The starting design was an antibody Fv of 241 residues, seated against helices and loops of a DUF4286 family protein from Pseudomonadota. Every structure and binding outcome described here was predicted, and none was measured.

Starting design: VH: QVQLVQSGAEVKKPGSSVKVSCKASGGTFRLGIYSWVRQAPGQGLEWMGWIEVFASLTNYAQKFQGRVIITADESSNTAYMELNSLKSEDTAVYYCAKNSTRDPSGSQYVPSDVFNIWGQGTMVTVSS VL: DIVLTQTPLSLPVSLGDQASISCRSSQSLVDLFGDTYLHWYLQKPGQSPKLLIYKVSNRLSGVPDRFSGSGSGTDFTLKISRVEAEDLGVYFCSQNNFAVPATFGAGTKLELK

Target: MPANAAGPYIHIVRVDIAPEQEAAFNRWYDEVHLPAILSCPGWLTGSRYKAIDDGPAYAAVYTIAGDWVYDTPEFEAVKGFMAFTPFVSHFTRLRLAPLAPTGAPPESTNGPA

Modelled complex:
């Protein structure tokens, strides 16, 4: 979808997982958790990553429609690590809004394609 | 609607074991988390442990660690709780409960960390 | 384990009275997401427990608005503005967020004088 506005909001979470639960955690996240989150209103895309630095081992990076997505009953029902909660650590959450373009006028949505 | 139906009452001798079943109907069993909670006569509620069926992941209260085994059978949509080395103080009603993202009516989303679906309870009496 | 202390343990009332039940936690019940994982259940005679209120103040569908929950941190209250016969039974506060073993208060028996 073409747009003249800044890009979507970004949601990033990072966690470590106890080694004994790592395989089951990744399978659960990919097969259960990520699809559940992406079924919530306003959660647009999501992908999982493994750290190549010395930070928390796993990340999930989502594009979201706006900061209102956190306040839906659908998200409330599926947020969190559920049965894996005792085994995760070093949880980090970043909630990022797009920056407006600086020093340039916004283009019209009726402009040439 | 999710319903949980438990096995019938049991009378057991000290030192023996009991295995209580909890059959789920409705919903998706594989995606469920099932807890066991007991209530001794005239006493409060005591959480024993849970199983997350998808990963067969269990967590037990420290008091029961080493004596309780919680399992699930996807082919029969049934969770089980086995309590070993029974003592008279294990006399209680044993409930299974399910964490669900929907209330019992199905009209409201609820957080997944509440016990919002309960079985009818199973009385286990331990006497010599 | 997190200890939940309920007071009173027995609450005799007349129908139409206001009732108030206290639950105090041995530690803060705020989770990673800023939510408070304190819940209220009612067990009527001969029945399984039923969820009434989740996360301090959220009534489950079908729970009358005469029930209200409040509190923060470690101190929580369940109020019933006008007690009806169907409200009699034992009320339990509970904490659960998967991170630690779930626990229940000892219960408050709401009974007729």
């Amino acid at each position: 979808m073409p747009a003249n506005a800044a890009g979507p909001y970004i949601h990033i979470v990072r966690v470590d997982i106890a080694p004994e639960q790592e395989a089951a955690f990744n399978r659960w996240y990919d097969e259960v958790h990520l699809p559940a989150i992406l079924s919530c209103p306003g959660w647009l895309t999501g992908s999982r990553y493994k750290a190549i630095d010395d930070g928390p081992a796993y990340a999930a990076v989502y594009t979201i429609a706006g900061d209102w997505v956190y306040d839906t009953p659908e998200f409330e029902a599926v947020k969190g690590f559920m049965a894996f909660t005792p085994f995760v650590s070093h949880f980090t959450r970043l909630r990022l809004a797009p920056l407006a373009p600086t020093g340039a006028p916004p283009e019209s949505t009726n402009g040439p394609a | 609607q999710v319903q949980l139906v438990q096995s019938g009452a049991e009378v057991k001798k000290p030192g023996s074991s009991v295995k209580v079943s909890c059959k789920a109907s409705g919903g998706t069993f594989r995606l469920g988390i099932y807890s066991w909670v007991r209530q001794a006569p005239g006493q409060g509620l005591e959480w024993m442990g849970w199983i997350e069926v998808f990963a067969s992941l269990t967590n037990y209260a420290q008091k029961f660690q080493g004596r309780v085994i919680i399992t699930a059978d996807e082919s029969s949509n049934t969770a089980y709780m086995e309590l070993n080395s029974l003592k008279s103080e294990d006399t209680a009603v044993y409930y299974c409960a399910k964490n669900s993202t929907r209330d019992p009516s199905g009209s409201q989303y609820v957080p997944s960390d509440v016990f919002n679906i309960w079985g009818q309870g199973t009385m286990v009496t331990v006497s010599s | 384990d997190i200890v939940l202390t309920q007071t009173p343990l027995s609450l005799p009332v007349s129908l139409g009275d206001q009732a108030s039940i206290s639950c105090r936690s041995s530690q803060s019940l705020v989770d990673l997401f800023g939510d408070t994982y304190l819940h209220w259940y009612l067990q009527k005679p001969g029945q399984s427990p039923k969820l009434l209120i989740y996360k301090v103040s959220n009534r489950l569908s079908g729970v009358p608005d005469r029930f209200s929950g409040s509190g923060s941190g470690t101190d929580f209250t369940l109020k019933i503005s006008r007690v009806e016969a169907e409200d009699l039974g034992v009320y339990f506060c509970s904490q659960n967020n998967f991170a630690v073993p779930a626990t229940f208060g000892a219960g408050t028996k709401l009974e007729l004088k």

The prefixes H: and L: mark the binder's heavy and light chains, and unprefixed residues belong to the target. Numbering runs sequentially along each chain.

The Fv straddled the target loop from Lys79 to Phe84, with H:Ser112 and L:Phe98 against Met82, and H:Trp50, H:Glu52 and H:Leu57 around Ala83. H:Phe54 lay on the helix bearing Trp28, and H:Tyr109 on the helix bearing Ala77. L:Leu32 and L:Phe33 covered Phe91, while L:Asp35 and L:Lys55 formed salt bridges with Lys79 and Glu76, respectively.

Trial 1 put glutamine in place of H:Ser112, which touched Met82, and methionine in place of L:Ala102, which had no steady target contact. With these swaps, the predicted affinity rose, and the variant became the running best. H:Gln112 kept Met82, packed against Ala77 and made a main-chain hydrogen bond with its backbone, while L:Met102 still had no steady contact. The longer glutamine plausibly filled the site better, though neither swap was tested alone.

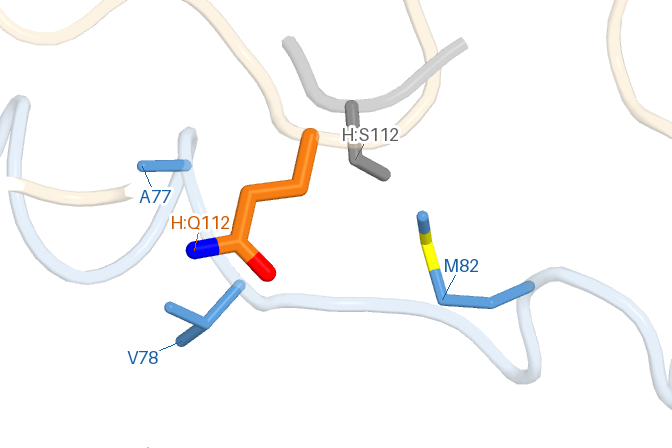
Glutamine in place of H:Ser112, with the old side chain gray, the new one orange, and the target's Ala77, Val78 and Met82 blue. In every panel, a dashed line is a polar contact in that particular model; a bond that most other predictions lack is treated as absent in the text.

Trial 2 put glutamate in place of H:Leu57, which lay against Ala83, Phe84 and Phe87, and glutamine in place of H:Tyr109, which covered Pro73, Glu74 and Ala77. On this prediction, the pair would make binding weaker. H:Glu57 kept only Phe84, and H:Gln109 only Pro73. Flexible polar side chains probably covered these largely nonpolar patches less well.

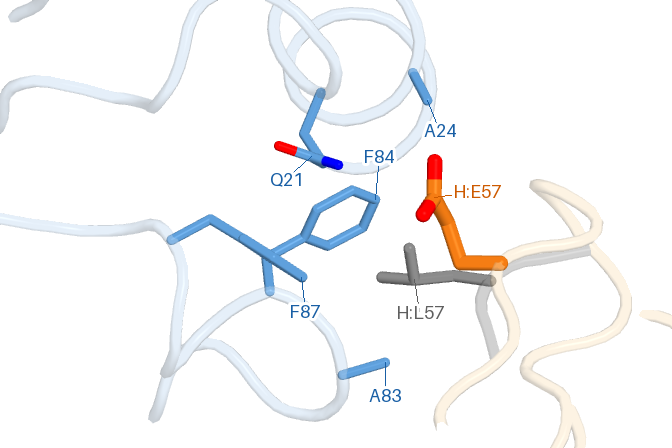
Glutamate in place of H:Leu57, with Ala83, Phe84 and Phe87.

Trial 3 put valine in place of both H:Ile33 and L:Phe98, which flanked Met82, and isoleucine in place of L:Phe33, which touched Gly80, Phe81 and Phe91. Compared with the running best, this binder showed a large loss of predicted affinity. Neither valine held Met82, and H:Arg30 lost its salt bridge with Glu31. L:Ile33 gave up Gly80 but gained a backbone hydrogen bond to Arg93. Uncovering the methionine may have outweighed this bond and new light-chain contacts with Pro86 and Val88.

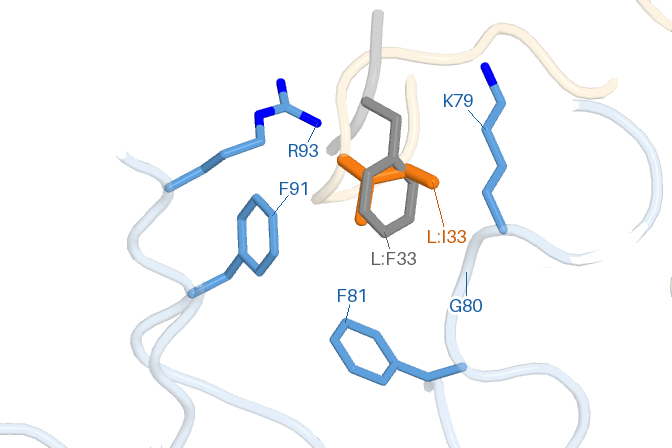
Isoleucine in place of L:Phe33, with Gly80, Phe81, Phe91 and Arg93.

Trial 4 put asparagine in place of L:Asp35, which paired with Lys79 near the like-charged Glu76, and leucine in place of L:Phe98 on Met82. For this variant, binding was expected to decrease sharply relative to the running best. L:Asn35 only grazed its neighbours, L:Leu98 still met Met82, and the H:Arg30 salt bridge disappeared. Any relief from repulsion apparently failed to pay for the lost charge pairing, the lost ring, or both.

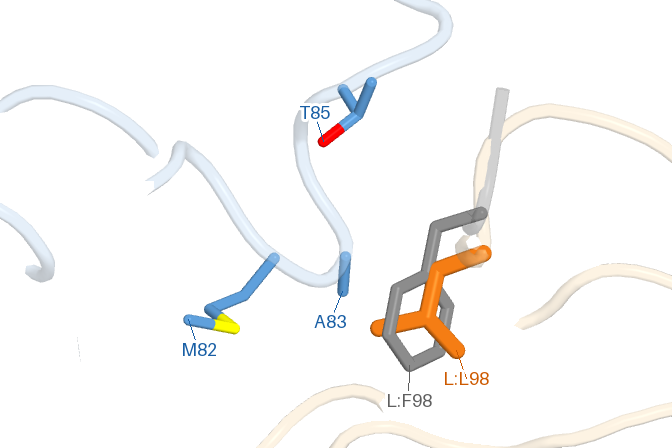
Leucine in place of L:Phe98, with Met82, Ala83 and Thr85.

Trial 5 put glutamate in place of H:Phe54, which rested on Arg27, Trp28, Glu31 and Val32. It also put phenylalanine in place of H:Asp113 and tryptophan in place of L:Phe98, both contacts of Met82. The model said these swaps greatly weakened the interface. No reliable pose emerged, so new contacts could not be read. An acid near Glu31 and crowding around Met82 were both possible causes.

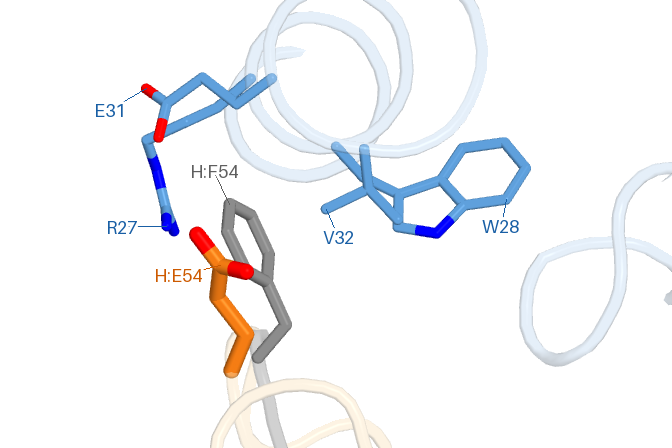
Glutamate in place of H:Phe54, laid onto the earlier design's pose, with Arg27, Trp28, Glu31 and Val32.

Trial 6 put asparagine in place of L:Phe33, the ring against Gly80, Phe81 and Phe91, and leucine in place of L:Phe98 beside Met82. As modelled, this variant might well bind far less tightly than the running best. L:Asn33 traded its packing for a hydrogen bond to Arg93, while L:Leu98 retained Met82. A polar bond, competing with water, was probably a poor exchange for buried aromatic surface, although either swap could have done the damage.

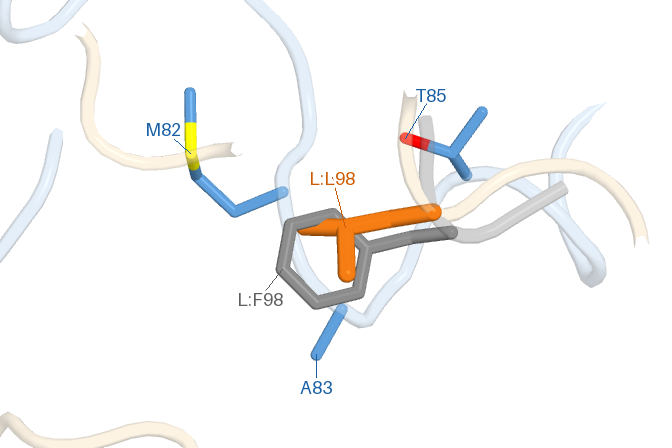
Leucine in place of L:Phe98, shown beside Met82, Ala83 and Thr85.

Trial 7 put isoleucine in place of H:Val110, which only brushed Ala77. With this single swap, the computed affinity fell. H:Ile110 made the same glancing contact, so the contacts did not explain the loss.

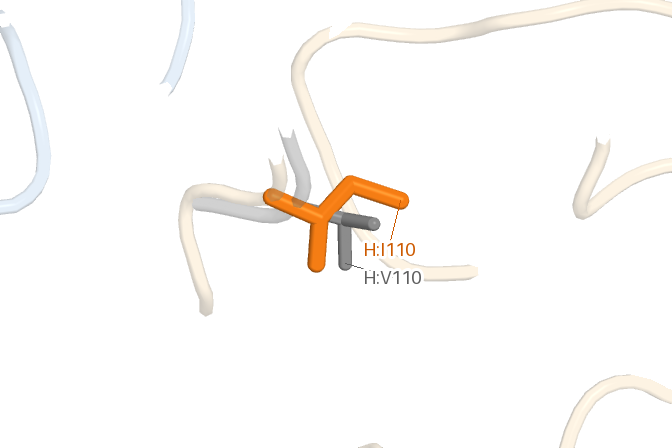
Isoleucine in place of H:Val110, with no target residue close enough to be drawn.

Trial 8 put valine in place of L:Phe98, the ring on Met82. On this prediction, that swap alone would make binding much weaker. L:Val98 still touched Met82, L:Ala99 reached Thr85, and H:Gln112 bonded to the Val78 backbone, but H:Leu57 lost Phe87. Merely touching the methionine seemed insufficient. A flat phenyl ring suits methionine's polarizable sulfur, and it may also have set how the whole Fv sat.

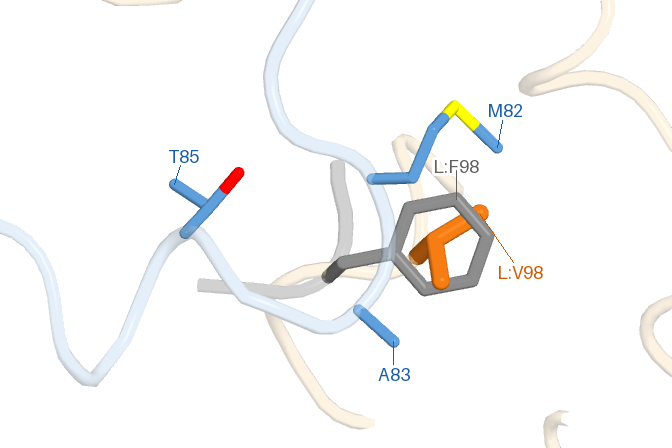
Valine in place of L:Phe98, with Met82, Ala83 and Thr85.

Trial 9 put valine in place of H:Leu31, which leaned on Val32, and isoleucine in place of L:Ala99, which skimmed Thr85 and Pro86. Once both were included, binding was expected to drop far below that of the running best. H:Val31 lost its hold on the target, whereas L:Ile99 packed against Thr85 and H:Ile33 gained Ala83. Valine may have been too short, or the bulkier isoleucine may have disturbed its loop next to L:Phe98.

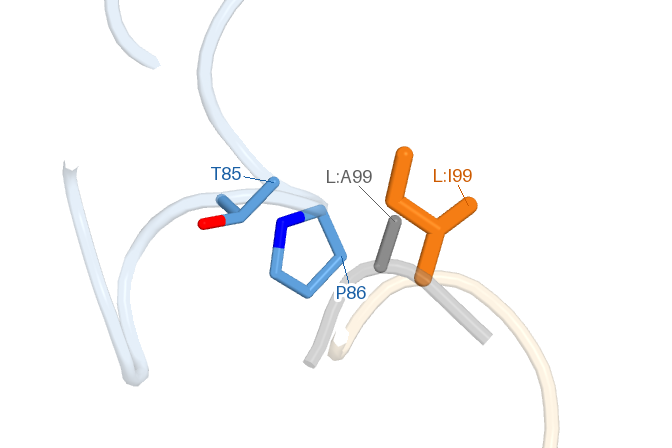
Isoleucine in place of L:Ala99, with Thr85 and Pro86.

Trial 10 put aspartate in place of H:Phe54, which covered Arg27, Trp28, Glu31 and Val32, and tyrosine in place of L:Phe98 on Met82. The model said the pair weakened the interface severely. H:Asp54 formed a salt bridge with Arg27 but lost all the ring's packing, while L:Tyr98 touched Met82 and Ala83. The ion pair probably could not replace broad cover of the helix, though the tyrosine's hydroxyl might have carried its own cost.

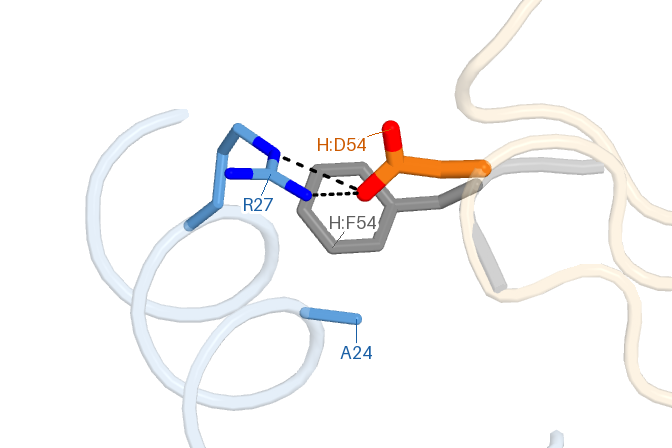
Aspartate in place of H:Phe54, with the old binder laid onto the new pose beside Ala24 and Arg27.

Trial 11 put leucine in place of H:Tyr109, which spanned Pro73, Glu74 and Ala77; lysine in place of H:Pro111, which grazed Glu76 and Ala77; and glutamate in place of L:Asp35, the partner of Lys79. Against the running best, this binder showed a large loss of computed affinity. H:Leu109 lost Ala77, H:Lys111 found no salt bridge, and L:Glu35 kept the Lys79 pairing while remaining near Glu76. Reduced cover of the helix, or a looser loop without its proline, could have been responsible.

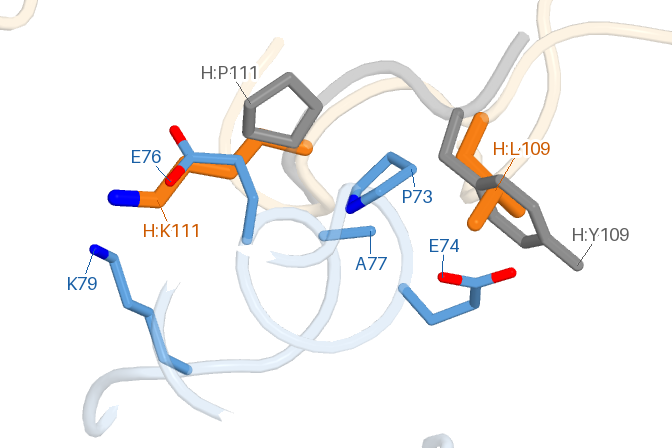
Leucine in place of H:Tyr109 and lysine in place of H:Pro111, with Pro73, Glu74, Glu76, Ala77 and Lys79.

Trial 12 put tyrosine in place of H:Phe54 on the Trp28 helix, arginine in place of H:Tyr109 on the Ala77 helix, and lysine in place of H:Gln112 against Ala77 and Met82. As modelled, the variant might well bind much less tightly than the running best. H:Tyr54 kept its packing and hydrogen-bonded to Glu31, but H:Arg30 lost its salt bridge there. H:Arg109 touched only Glu74, and H:Lys112 kept Met82 and the backbone bond while shifting its packing from Ala77 to Val78. Losing the H:Tyr109 ring was one plausible cause among several.

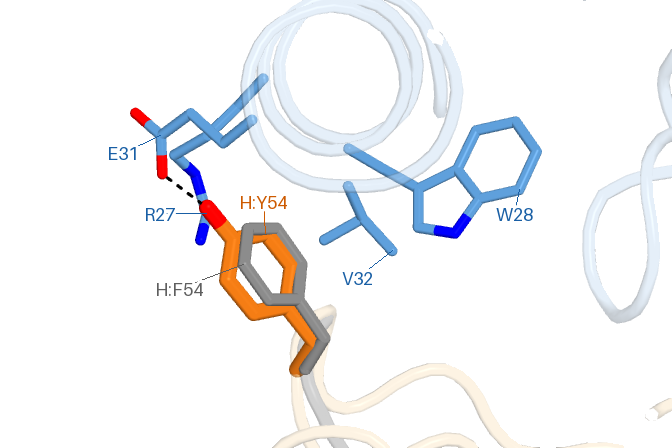
Tyrosine in place of H:Phe54, with Arg27, Trp28, Glu31 and Val32.

Trial 13 put phenylalanine in place of H:Glu52, which touched Ala83. With this swap, the predicted affinity rose, and the variant became the running best. H:Phe52 reached Trp28 and Phe84 as well as Ala83. Around it, H:Ile33 gained Ala83, H:Ala55 gained Phe84, and H:Gln112 bonded to the Val78 backbone. A ring likely suited this aromatic patch better than a carboxylate, which is costly to strip of water.

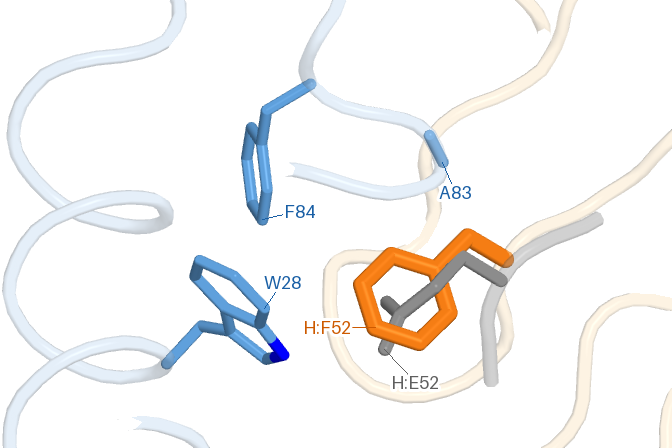
Phenylalanine in place of H:Glu52, with Trp28, Ala83 and Phe84.

Trial 14 put tryptophan in place of H:Tyr109, which lay over Pro73, Glu74 and Ala77, and isoleucine in place of H:Val110, at the edge of Ala77. On this prediction, the pair would leave binding about the same, so the running best stood. Both new residues repeated the old contacts. Tryptophan may have offset the isoleucine penalty of trial 7, though the background had since changed.

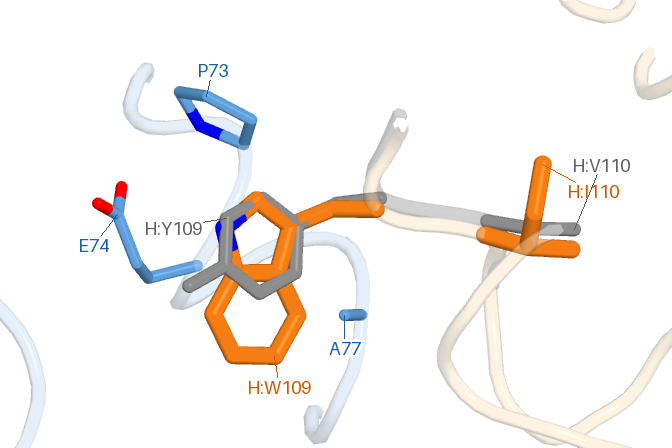
Tryptophan in place of H:Tyr109 and isoleucine in place of H:Val110, with Pro73, Glu74 and Ala77.

Trial 15 put tyrosine in place of H:Phe52, which met Trp28, Ala83 and Phe84; leucine in place of H:Phe54, then on Arg27, Trp28 and Val32; and leucine in place of H:Val110, which brushed Ala77. Compared with the running best, this binder showed a large loss of predicted affinity. H:Tyr52 added Met82 and a hydrogen bond to Trp28, H:Leu54 kept only Trp28, and H:Leu110 stayed marginal. The shrunken footprint of H:Leu54 was the most visible suspect, but the other swaps could have contributed.

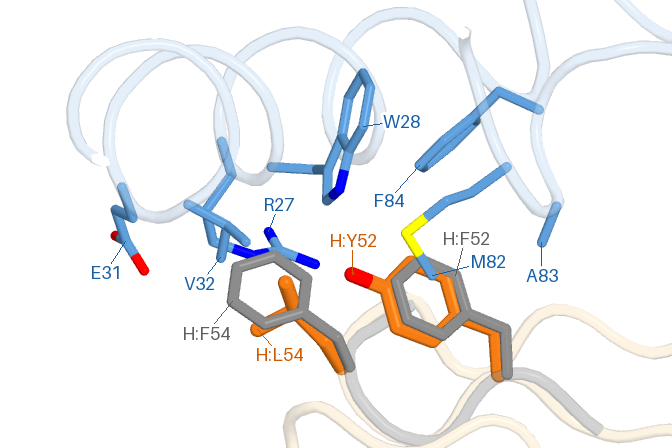
Tyrosine in place of H:Phe52 and leucine in place of H:Phe54, with Arg27, Trp28, Val32, Met82, Ala83 and Phe84.

Trial 16 put proline in place of H:Val53, which had no steady contact; serine in place of H:Ala55, which touched Phe84; and tryptophan in place of H:Tyr109, over Pro73, Glu74 and Ala77. With all three included, binding was expected to increase, and this became the running best. H:Trp109 covered the same residues, H:Pro53 stayed off the target, and H:Ser55 only skimmed Ala24 and Phe84. H:Phe52 gained Met82 and H:Gln112 bonded to the Lys79 backbone, while L:Phe98 lost a contact with Ala83. Proline may have stiffened its loop, or the broader indole may have covered the helix better, but no swap could be singled out.

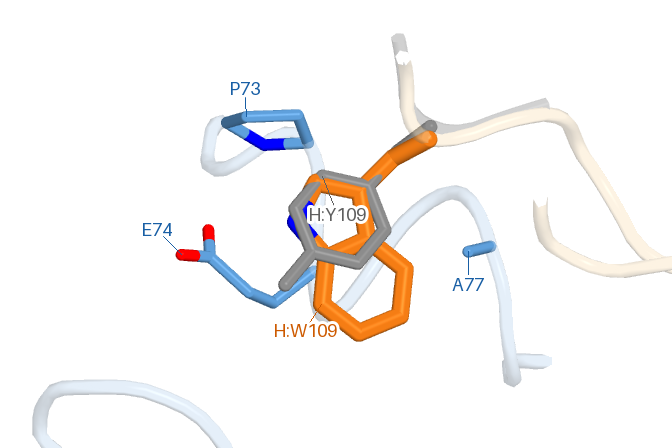
Tryptophan in place of H:Tyr109, with Pro73, Glu74 and Ala77.

Trial 17 put leucine in place of H:Asn99, which scarcely reached Met82. The model said this swap greatly weakened the interface. H:Leu99 had no steady target contact, although H:Phe54 gained a backbone hydrogen bond to Arg27 and L:Lys55 a salt bridge with Glu76. These contacts did not explain the loss; perhaps the asparagine supported its own loop.

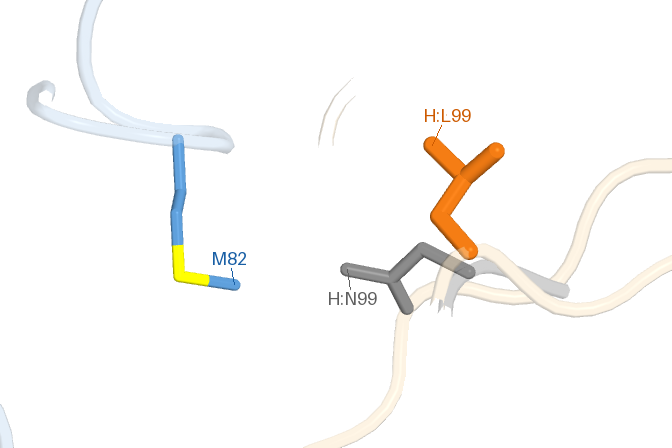
Leucine in place of H:Asn99, with Met82.

The best design overall came from trial 16, with a confidently modelled interface and far better predicted binding than the start. Its new residues were H:Phe52, H:Pro53, H:Ser55, H:Trp109, H:Gln112 and L:Met102.

Final design: VH: QVQLVQSGAEVKKPGSSVKVSCKASGGTFRLGIYSWVRQAPGQGLEWMGWIFPFSSLTNYAQKFQGRVIITADESSNTAYMELNSLKSEDTAVYYCAKNSTRDPSGSQWVPQDVFNIWGQGTMVTVSS VL: DIVLTQTPLSLPVSLGDQASISCRSSQSLVDLFGDTYLHWYLQKPGQSPKLLIYKVSNRLSGVPDRFSGSGSGTDFTLKISRVEAEDLGVYFCSQNNFAVPMTFGAGTKLELK

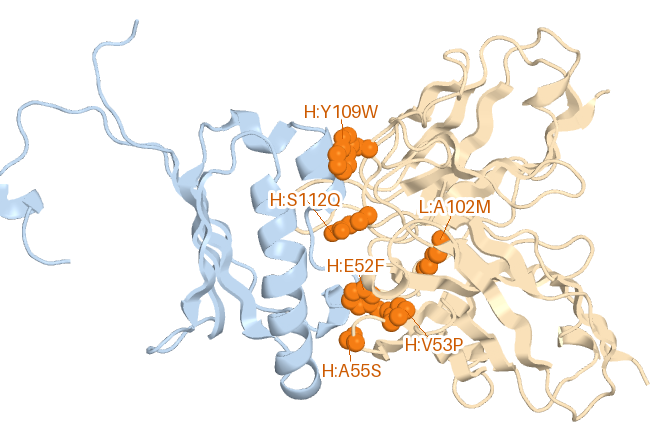
The whole final complex, with the target pale blue, the binder pale orange, and side chains that differ from the start as orange spheres.

Against this target, the predictions favored a largely aromatic enclosure of Met82, Ala83 and Phe84. The clearest evidence was for phenylalanine at H:52 and L:98, each isolated by a single swap, with H:Ile33, H:Trp50 and H:Leu57 completing the nonpolar wall. Combined swaps suggested keeping rings on the flanks too: phenylalanine at H:54 on the Trp28 helix, tyrosine or tryptophan at H:109 over Pro73 and Ala77, and phenylalanine at L:33 against Phe91. The favored designs also kept H:Leu31 on Val32, H:Gln112 hydrogen-bonded along the backbone around Val78, and L:Asp35 paired with Lys79.

The predictions disfavored variants that shrank those nonpolar side chains or replaced them with polar or charged ones, even when a new hydrogen bond or salt bridge appeared. They also argued for leaving H:Asn99 and H:Val110 alone, since extra nonpolar bulk lowered predicted affinity although both hardly touched the target.